# Side-chain changes in a minibinder against the Algoriphagus ParE toxin

The target was the ParE toxin of the type II toxin-antitoxin system parDE from Algoriphagus.

Target sequence: MEFVWTYNASEEYIQILEYLEKKWSLRVANKFVQDVDEKLELLLTNYYTFQKVEEKKVQKFLINKHITLFYLVEGKKIVLLHFWNNSQDPNKLSL

Starting binder sequence: SNLSSQLIPRMEYFLRLVQRKEDPDPEYQEVLDEFREQVEQVRQEGPETEEEREQLREMERLLAQIEERIEELERRAAERQ

The predicted pose of the binder on its target:
Amino acid sequence: MEFVWTYNASEEYIQILEYLEKKWSLRVANKFVQDVDEKLELLLTNYYTFQKVEEKKVQKFLINKHITLFYLVEGKKIVLLHFWNNSQDPNKLSL
Amino acid sequence: SNLSSQLIPRMEYFLRLVQRKEDPDPEYQEVLDEFREQVEQVRQEGPETEEEREQLREMERLLAQIEERIEELERRAAERQ
């Protein structure tokens, strides 16, 4: 099982890190890196533990109180679709 | 495997960061050292597919660009003294 980062997910991840570094500091941005790494590991662990997969259906996973990860599973791939700011208008989300 | 896929966007972020800065910072060297360790781990795991080999080449390219920019910042700061 492996993660696949779409262009949108990668750019949104980068934009969040840039915002956090500019607004606060490199240390705060690095904390978000750690939050994402920990949550992706948890997502992978849950997959191997339960082995229940909703193929090709968009799913949500909370990274922290501000950011939601949208993803889907396709075969042995977890495809990352979006890192979404929870305060944004949900109608702007293109899936 | 999963670490290698996450590393490229982290490195792209950091390259953009140091490219827009004008002064060096000890924290930049700390992050660079982390990237060096992580890229070395990917090398030692041995990429098996052409896609994994291409990802490693991209990581090495990004690493070189980050190193060059940090050295530039250090050089420019030294010249200002």

All structures and outcomes described here were predicted computationally, and none was tested by experiment.

## 1. Tyrosine in place of Arg16

With tyrosine in place of Arg16, in the binder's first helix, the design came out far behind the starting sequence in the prediction. The arginine had formed salt bridges with the target's Glu11 and Glu18 and rested against its Ile14. The variant could not be placed on the target with confidence, plausibly because a neutral, rigid ring cannot bridge two carboxylates as a long, positive side chain can.

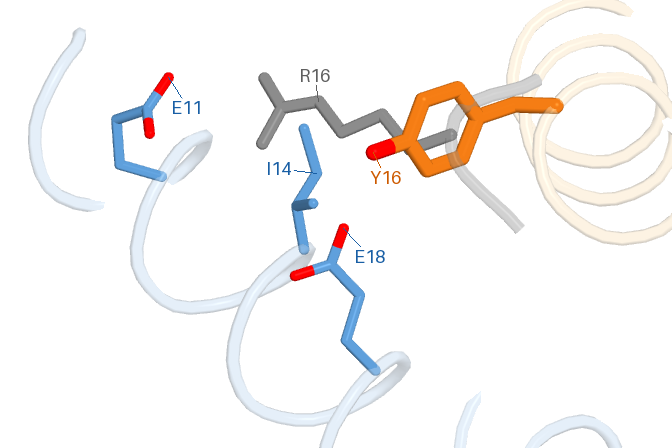
Tyrosine (orange) in place of Arg16 (gray), with target residues Glu11, Ile14 and Glu18 in blue. Here and below, any dashes link polar atoms that lie close in one sampled model; some don't hold up in repeat predictions, and the text doesn't count them.

## 2. Arginine in place of Glu27

Arginine in place of Glu27, in the second helix, was expected to reduce affinity greatly. The glutamate had lain against the target's Leu26, and no reliable binding mode emerged after the charge reversal. Glu27 had made no salt bridge to the target, so its contacts left the size of the loss unexplained.

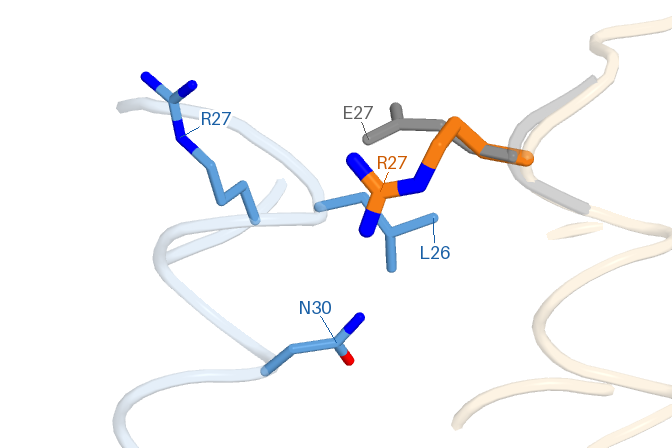
Arginine in place of Glu27, overlaid on the earlier pose, near target Leu26, Arg27 and Asn30.

## 3. Leucine in place of Tyr13, lysine in place of Arg16

Two first-helix changes, leucine in place of Tyr13 and lysine in place of Arg16, together fell far behind in the prediction. The binder's Tyr13 had nestled among target residues Ile14, Leu17, Glu18, Glu21 and Leu26, whereas the variant's placement was uncertain. Leucine lacks the broad ring, and lysine keeps arginine's charge without its forked hydrogen-bonding group. Either difference could have been responsible.

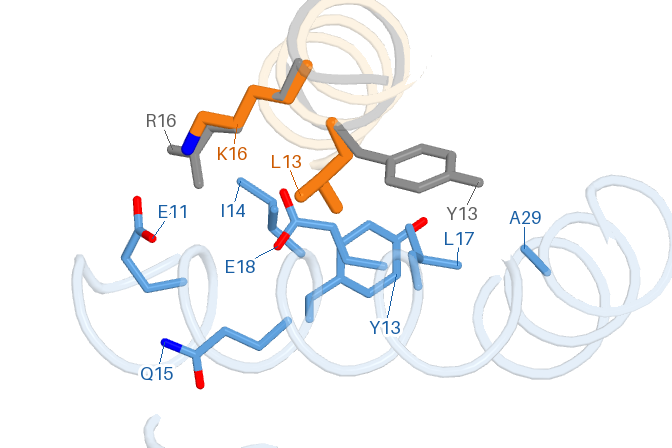
Leucine and lysine in place of Tyr13 and Arg16, overlaid on the earlier pose, with target Glu11, Ile14, Leu17 and Glu18 among the residues drawn.

## 4. Phenylalanine in place of Leu17

A large reduction in affinity was expected from phenylalanine in place of the binder's Leu17, in the first helix. The leucine had touched the target's Glu21. The ring kept that contact and also reached target Leu26, while the binder's Phe14 lost touch with that residue. The larger side chain may have crowded the site, although this modest exchange of contacts hardly accounted for the result.

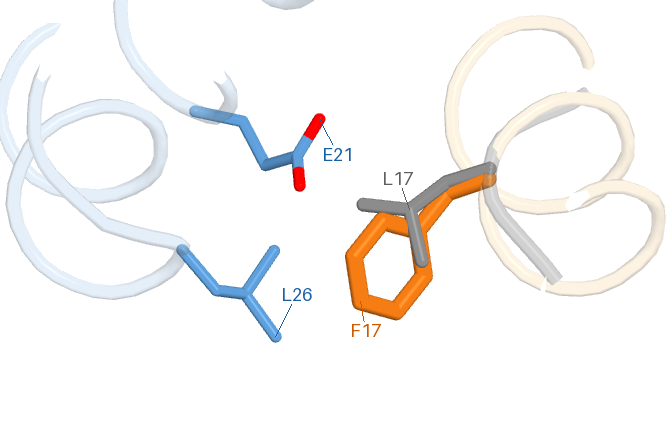
Phenylalanine in place of binder Leu17, beside target Glu21 and Leu26.

## 5. Histidine in place of Arg16, glutamate in place of Arg20

The design with histidine in place of Arg16 and glutamate in place of Arg20 came out far behind in the prediction. Arg20, late in the first helix, had formed a salt bridge with target Glu21 while lying against the similarly charged Lys22. Neither new residue held a steady contact, and the binder shifted. Its Pro9 left target Trp5 and Tyr13, and its own Tyr13 left target Leu26. New contacts from binder Asn2 and Gln6 to target Glu2 and Ser10 apparently could not make up for the lost charge pairing and packing.

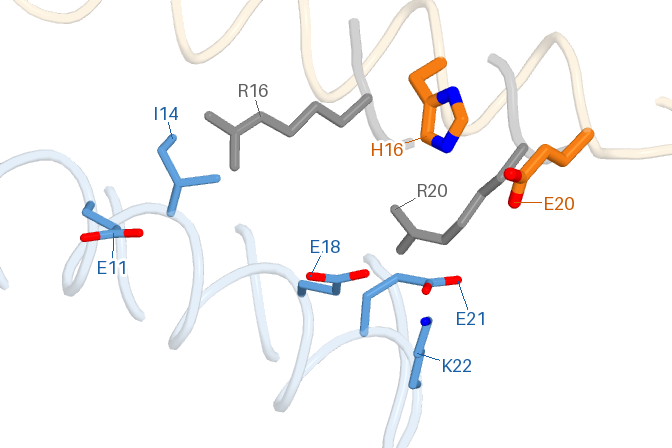
Histidine and glutamate in place of Arg16 and Arg20, with target Glu11, Ile14, Glu18, Glu21 and Lys22.

## 6. Isoleucine in place of Tyr13

On its own, isoleucine in place of the binder's Tyr13 was expected to reduce affinity sharply. The tyrosine had spanned the target surface from Ile14 to Leu26, and without it no dependable arrangement of the complex was found. Hydrophobicity alone therefore seemed insufficient here. Isoleucine, which is short and branches near the backbone, probably could not cover the area of a flat ring.

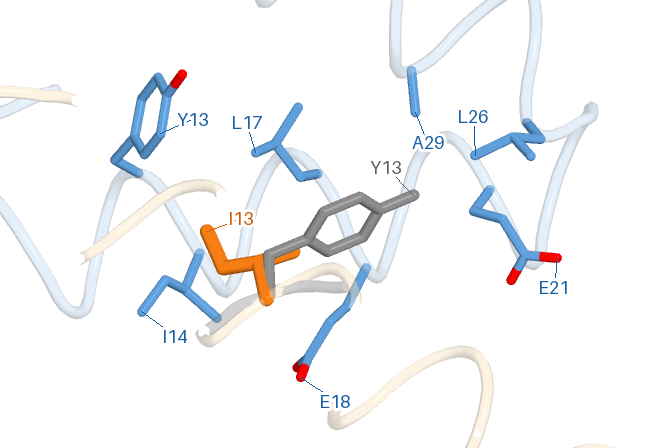
Isoleucine in place of binder Tyr13, overlaid on the earlier pose, among target residues including Ile14, Leu17, Glu21 and Leu26.

## 7. Arginine in place of Glu12, leucine in place of Arg20

Combining arginine in place of Glu12 with leucine in place of Arg20, both in the first helix, put the design far behind in the prediction. Glu12 had sat near the target's Glu11, so arginine might have eased a repulsion, but leucine could not keep the salt bridge to target Glu21. The variant had no trustworthy pose, and the effects of the two changes could not be separated.

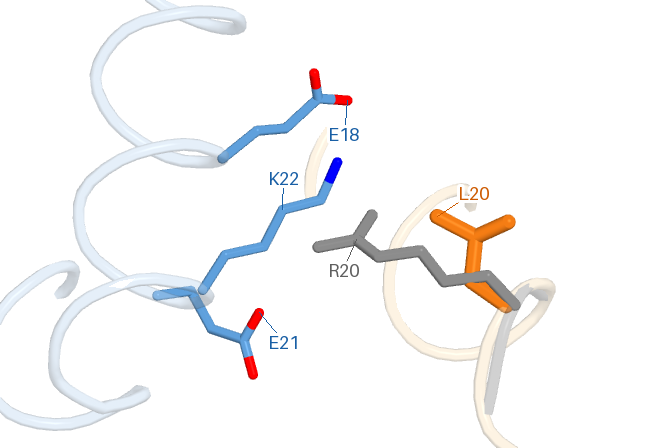
Leucine in place of Arg20, overlaid on the earlier pose, with target Glu18, Glu21 and Lys22.

## 8. Leucine in place of Pro9

Leucine in place of Pro9, in the first helix, came out behind in the prediction. Like the proline, it met the target's Trp5 and Tyr13, and it also reached Ser10, while binder Asn2 gained a contact with target Glu2. Farther along, however, binder Tyr13 lost target Leu26, and Arg16 lost both Glu11 and Ile14 of the target. The extra bulk may have altered how the helix was seated.

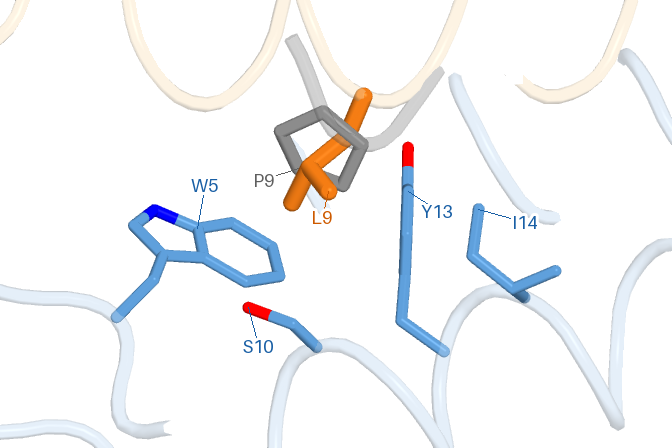
Leucine in place of Pro9, with target Trp5, Ser10, Tyr13 and Ile14.

## 9. Tyrosine in place of Ser5

Tyrosine in place of Ser5, early in the first helix, was expected to reduce affinity. The serine had only grazed the target's Phe3 and Trp5, and the tyrosine merely brushed Trp5. The large ring thus found no real packing, though the contacts offered no clear reason for a penalty.

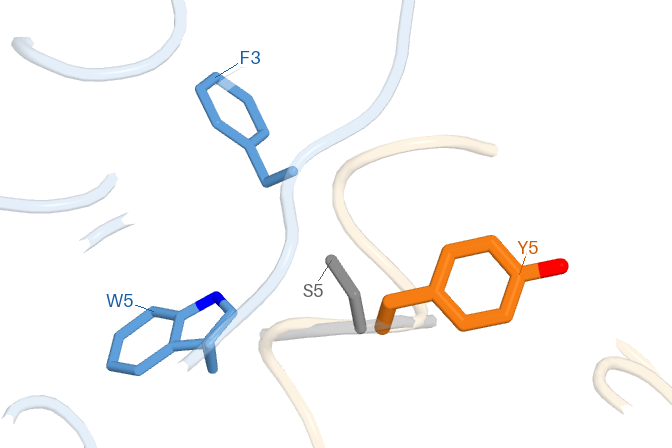
Tyrosine in place of Ser5, near target Phe3 and Trp5.

## 10. Asparagine in place of Gln6

Asparagine in place of Gln6, in the first helix, left the prediction about level, and the starting sequence remained the running best. The shorter amide stayed against target Trp5 and added hydrogen bonds to target Tyr13 and Asp37. Binder Ser5 and Pro9 also gained packing with target Phe3 and Ile14, respectively. These additions brought no evident benefit, perhaps because interfacial hydrogen bonds largely replace bonds to water.

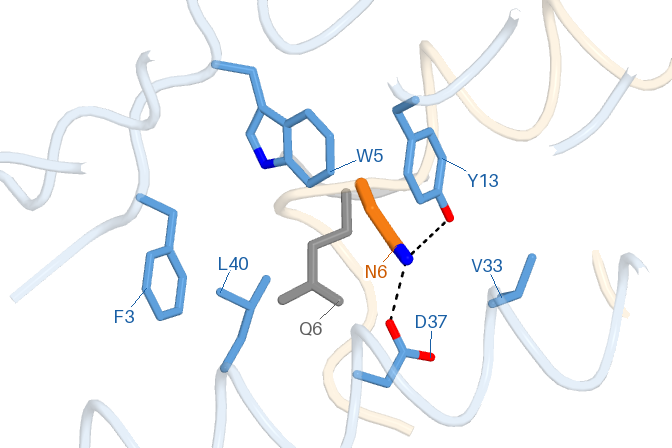
Asparagine in place of Gln6, with target Phe3, Trp5, Tyr13, Val33, Asp37 and Leu40.

## 11. Phenylalanine in place of Tyr13

With phenylalanine in place of the binder's Tyr13, the design came out ahead in the prediction and became the running best. The ring retained target Ile14, Leu17, Glu18, Glu21 and Leu26 and also reached Ala29. Binder Pro9 gained target Ile14, while binder Phe14 lost Leu26. Given the results with isoleucine and, less directly, leucine, the site appeared to prefer an aromatic ring. Removing the hydroxyl may have spared the cost of partly burying a polar group.

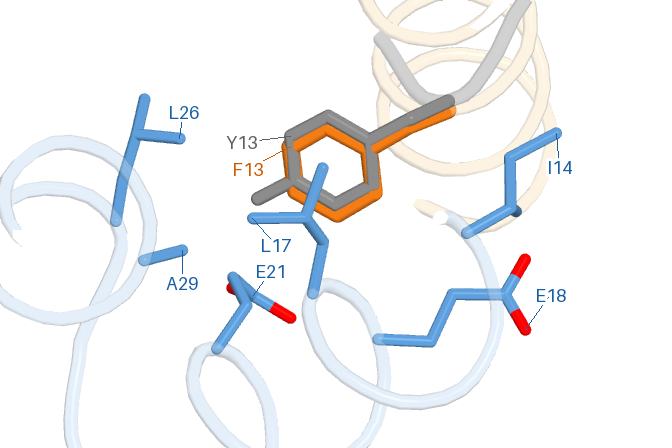
Phenylalanine in place of binder Tyr13, with target Ile14, Leu17, Glu18, Glu21, Leu26 and Ala29.

## 12. Asparagine in place of Gln6, alongside Phe13

Asparagine in place of Gln6, now on the Phe13 background, was expected to leave affinity much the same and was not kept. It again lay against target Trp5 and formed hydrogen bonds with target Tyr13 and Asp37, and a close approach between binder Glu52 and target Glu2 disappeared. As before, additional polar contacts did not translate into a predicted gain.

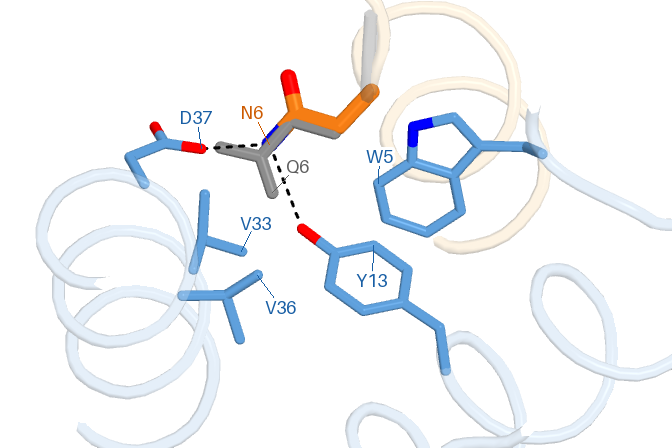
Asparagine in place of Gln6, with target Trp5, Tyr13, Val33, Val36 and Asp37.

## 13. Glycine in place of Lys21, leucine in place of Tyr28

Glycine in place of Lys21, in the loop after the first helix, and leucine in place of Tyr28, in the second, came out far behind the running best in the prediction. The lysine had paired with target Glu21 and the tyrosine had leaned on target Leu26, but neither replacement kept a lasting contact. Binder Arg20 also lost its packing with target Lys22, and binder Glu51 came near the like-charged target Glu2. Lost contacts or a more flexible loop could have contributed, but neither change was tested alone.

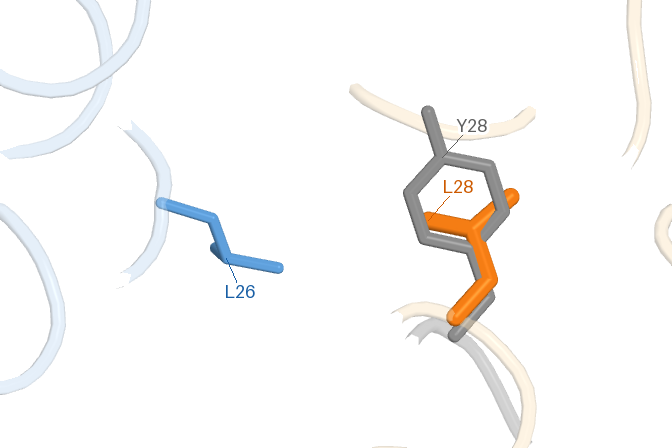
Leucine in place of Tyr28, with target Leu26.

## 14. Serine in place of Gln6, arginine in place of Gln38

Serine in place of Gln6, together with arginine in place of Gln38 in the second helix, was expected to enhance affinity, and both joined Phe13 in the running best. Serine preserved the contact with target Trp5. Gln38 had made no consistent contact, and the arginine only skimmed target Asp37, while binder Glu51 came close to target Glu2. A smaller residue beside Trp5 or a weak attraction to Asp37 might have helped, but the contacts did not settle which change mattered.

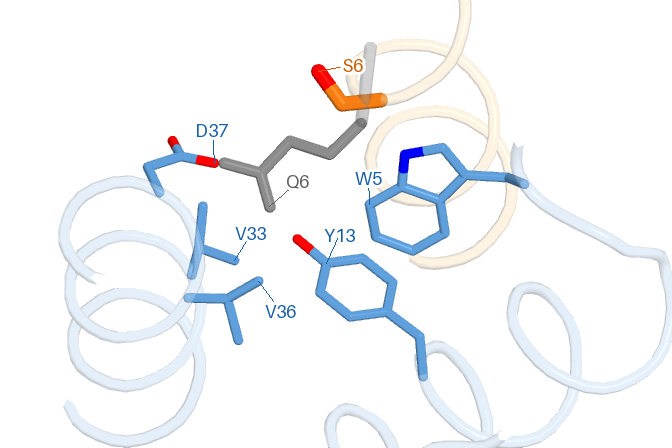
Serine in place of Gln6, with target Trp5, Tyr13, Val33, Val36 and Asp37.

## 15. Arginine in place of Glu30

Arginine in place of Glu30, in the second helix, finished roughly even with the running best in the prediction and was not carried forward. Neither side chain engaged the target steadily, which probably explained the tolerance for a reversed charge. Elsewhere, binder Ser5 gained a hydrogen bond to target Trp5, and Phe13 regained a contact with target Ala29 that the running best lacked.

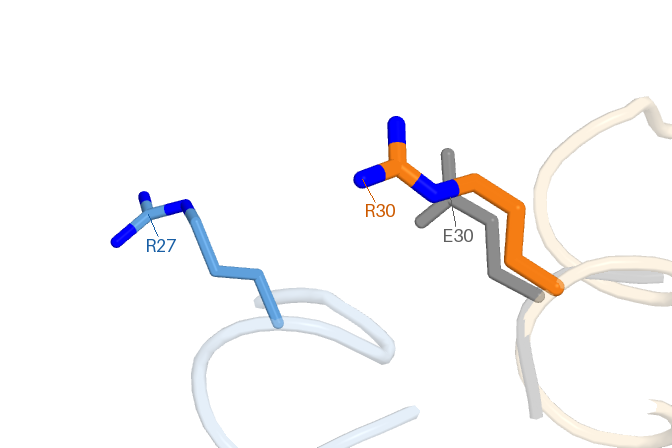
Arginine in place of Glu30, with target Arg27.

## 16. Leucine in place of Phe35, lysine in place of Arg38

Leucine in place of Phe35 and lysine in place of Arg38, both in the second helix, left expected affinity essentially unchanged, so the running best stood. Position 35 had no stable target contact with either residue, and lysine lost the faint touch on target Asp37. Binder Phe13 reached target Ala29, and Arg20 added a salt bridge to target Glu18. Arginine itself therefore seemed dispensable at position 38, although a role for positive charge remained possible.

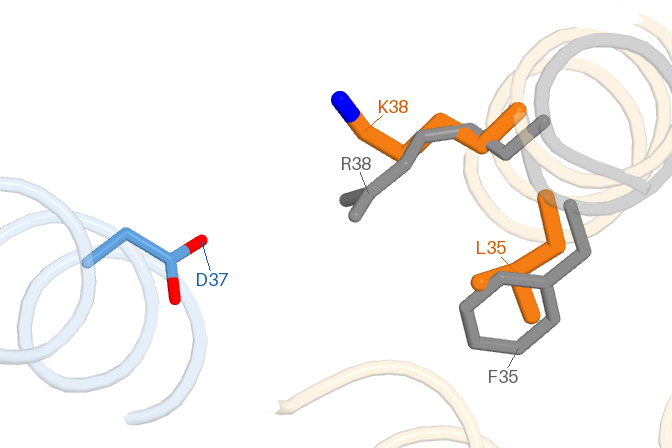
Leucine and lysine in place of Phe35 and Arg38, with target Asp37.

## The overall best design and what the target favored

Design 14 was the best overall and came out ahead of the starting sequence in the prediction. It carried serine in place of Gln6, phenylalanine in place of Tyr13 and arginine in place of Gln38, and its interface was modelled with confidence.

Final binder sequence: SNLSSSLIPRMEFFLRLVQRKEDPDPEYQEVLDEFRERVEQVRQEGPETEEEREQLREMERLLAQIEERIEELERRAAERQ

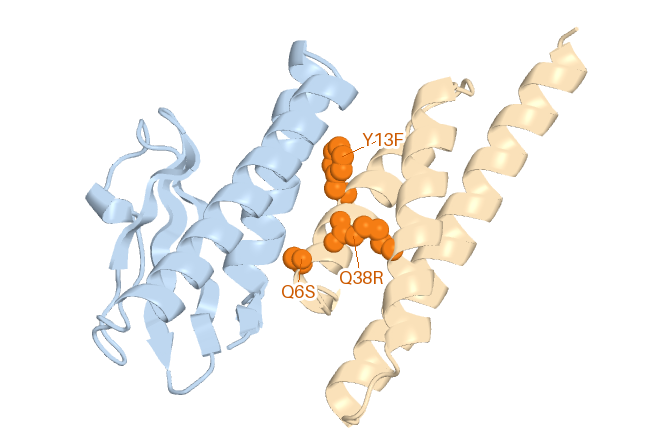
The whole final complex, with the target pale blue, the binder pale orange and the side chains that differ from the start as orange spheres.

The predictions favored a binder whose first helix combined a hydrophobic center with basic side chains facing the target's glutamates. Position 13 did best with an aromatic ring, preferably phenylalanine, against target Ile14, Leu17 and Leu26. Arginine was favored at position 16, where it bridged target Glu11 and Glu18. Keeping Arg20 and Lys21 opposite target Glu21, and Tyr28 against target Leu26, was also favored, although that evidence came only from paired changes. Likewise, serine at position 6 and arginine at position 38 were supported only as a pair.

The predictions argued against an aliphatic residue at binder position 13, removal of the salt-bridging positive charges, arginine in place of Glu27, and the bulkier residues tried at Ser5, Pro9 and Leu17. Positions 30 and 35, which had no steady hold on the target, tolerated the changes tried. Extra hydrogen bonds from position 6 earned no predicted advantage, so preserving the fit of the central ring and the charge pairs around it appeared to matter more than adding contacts.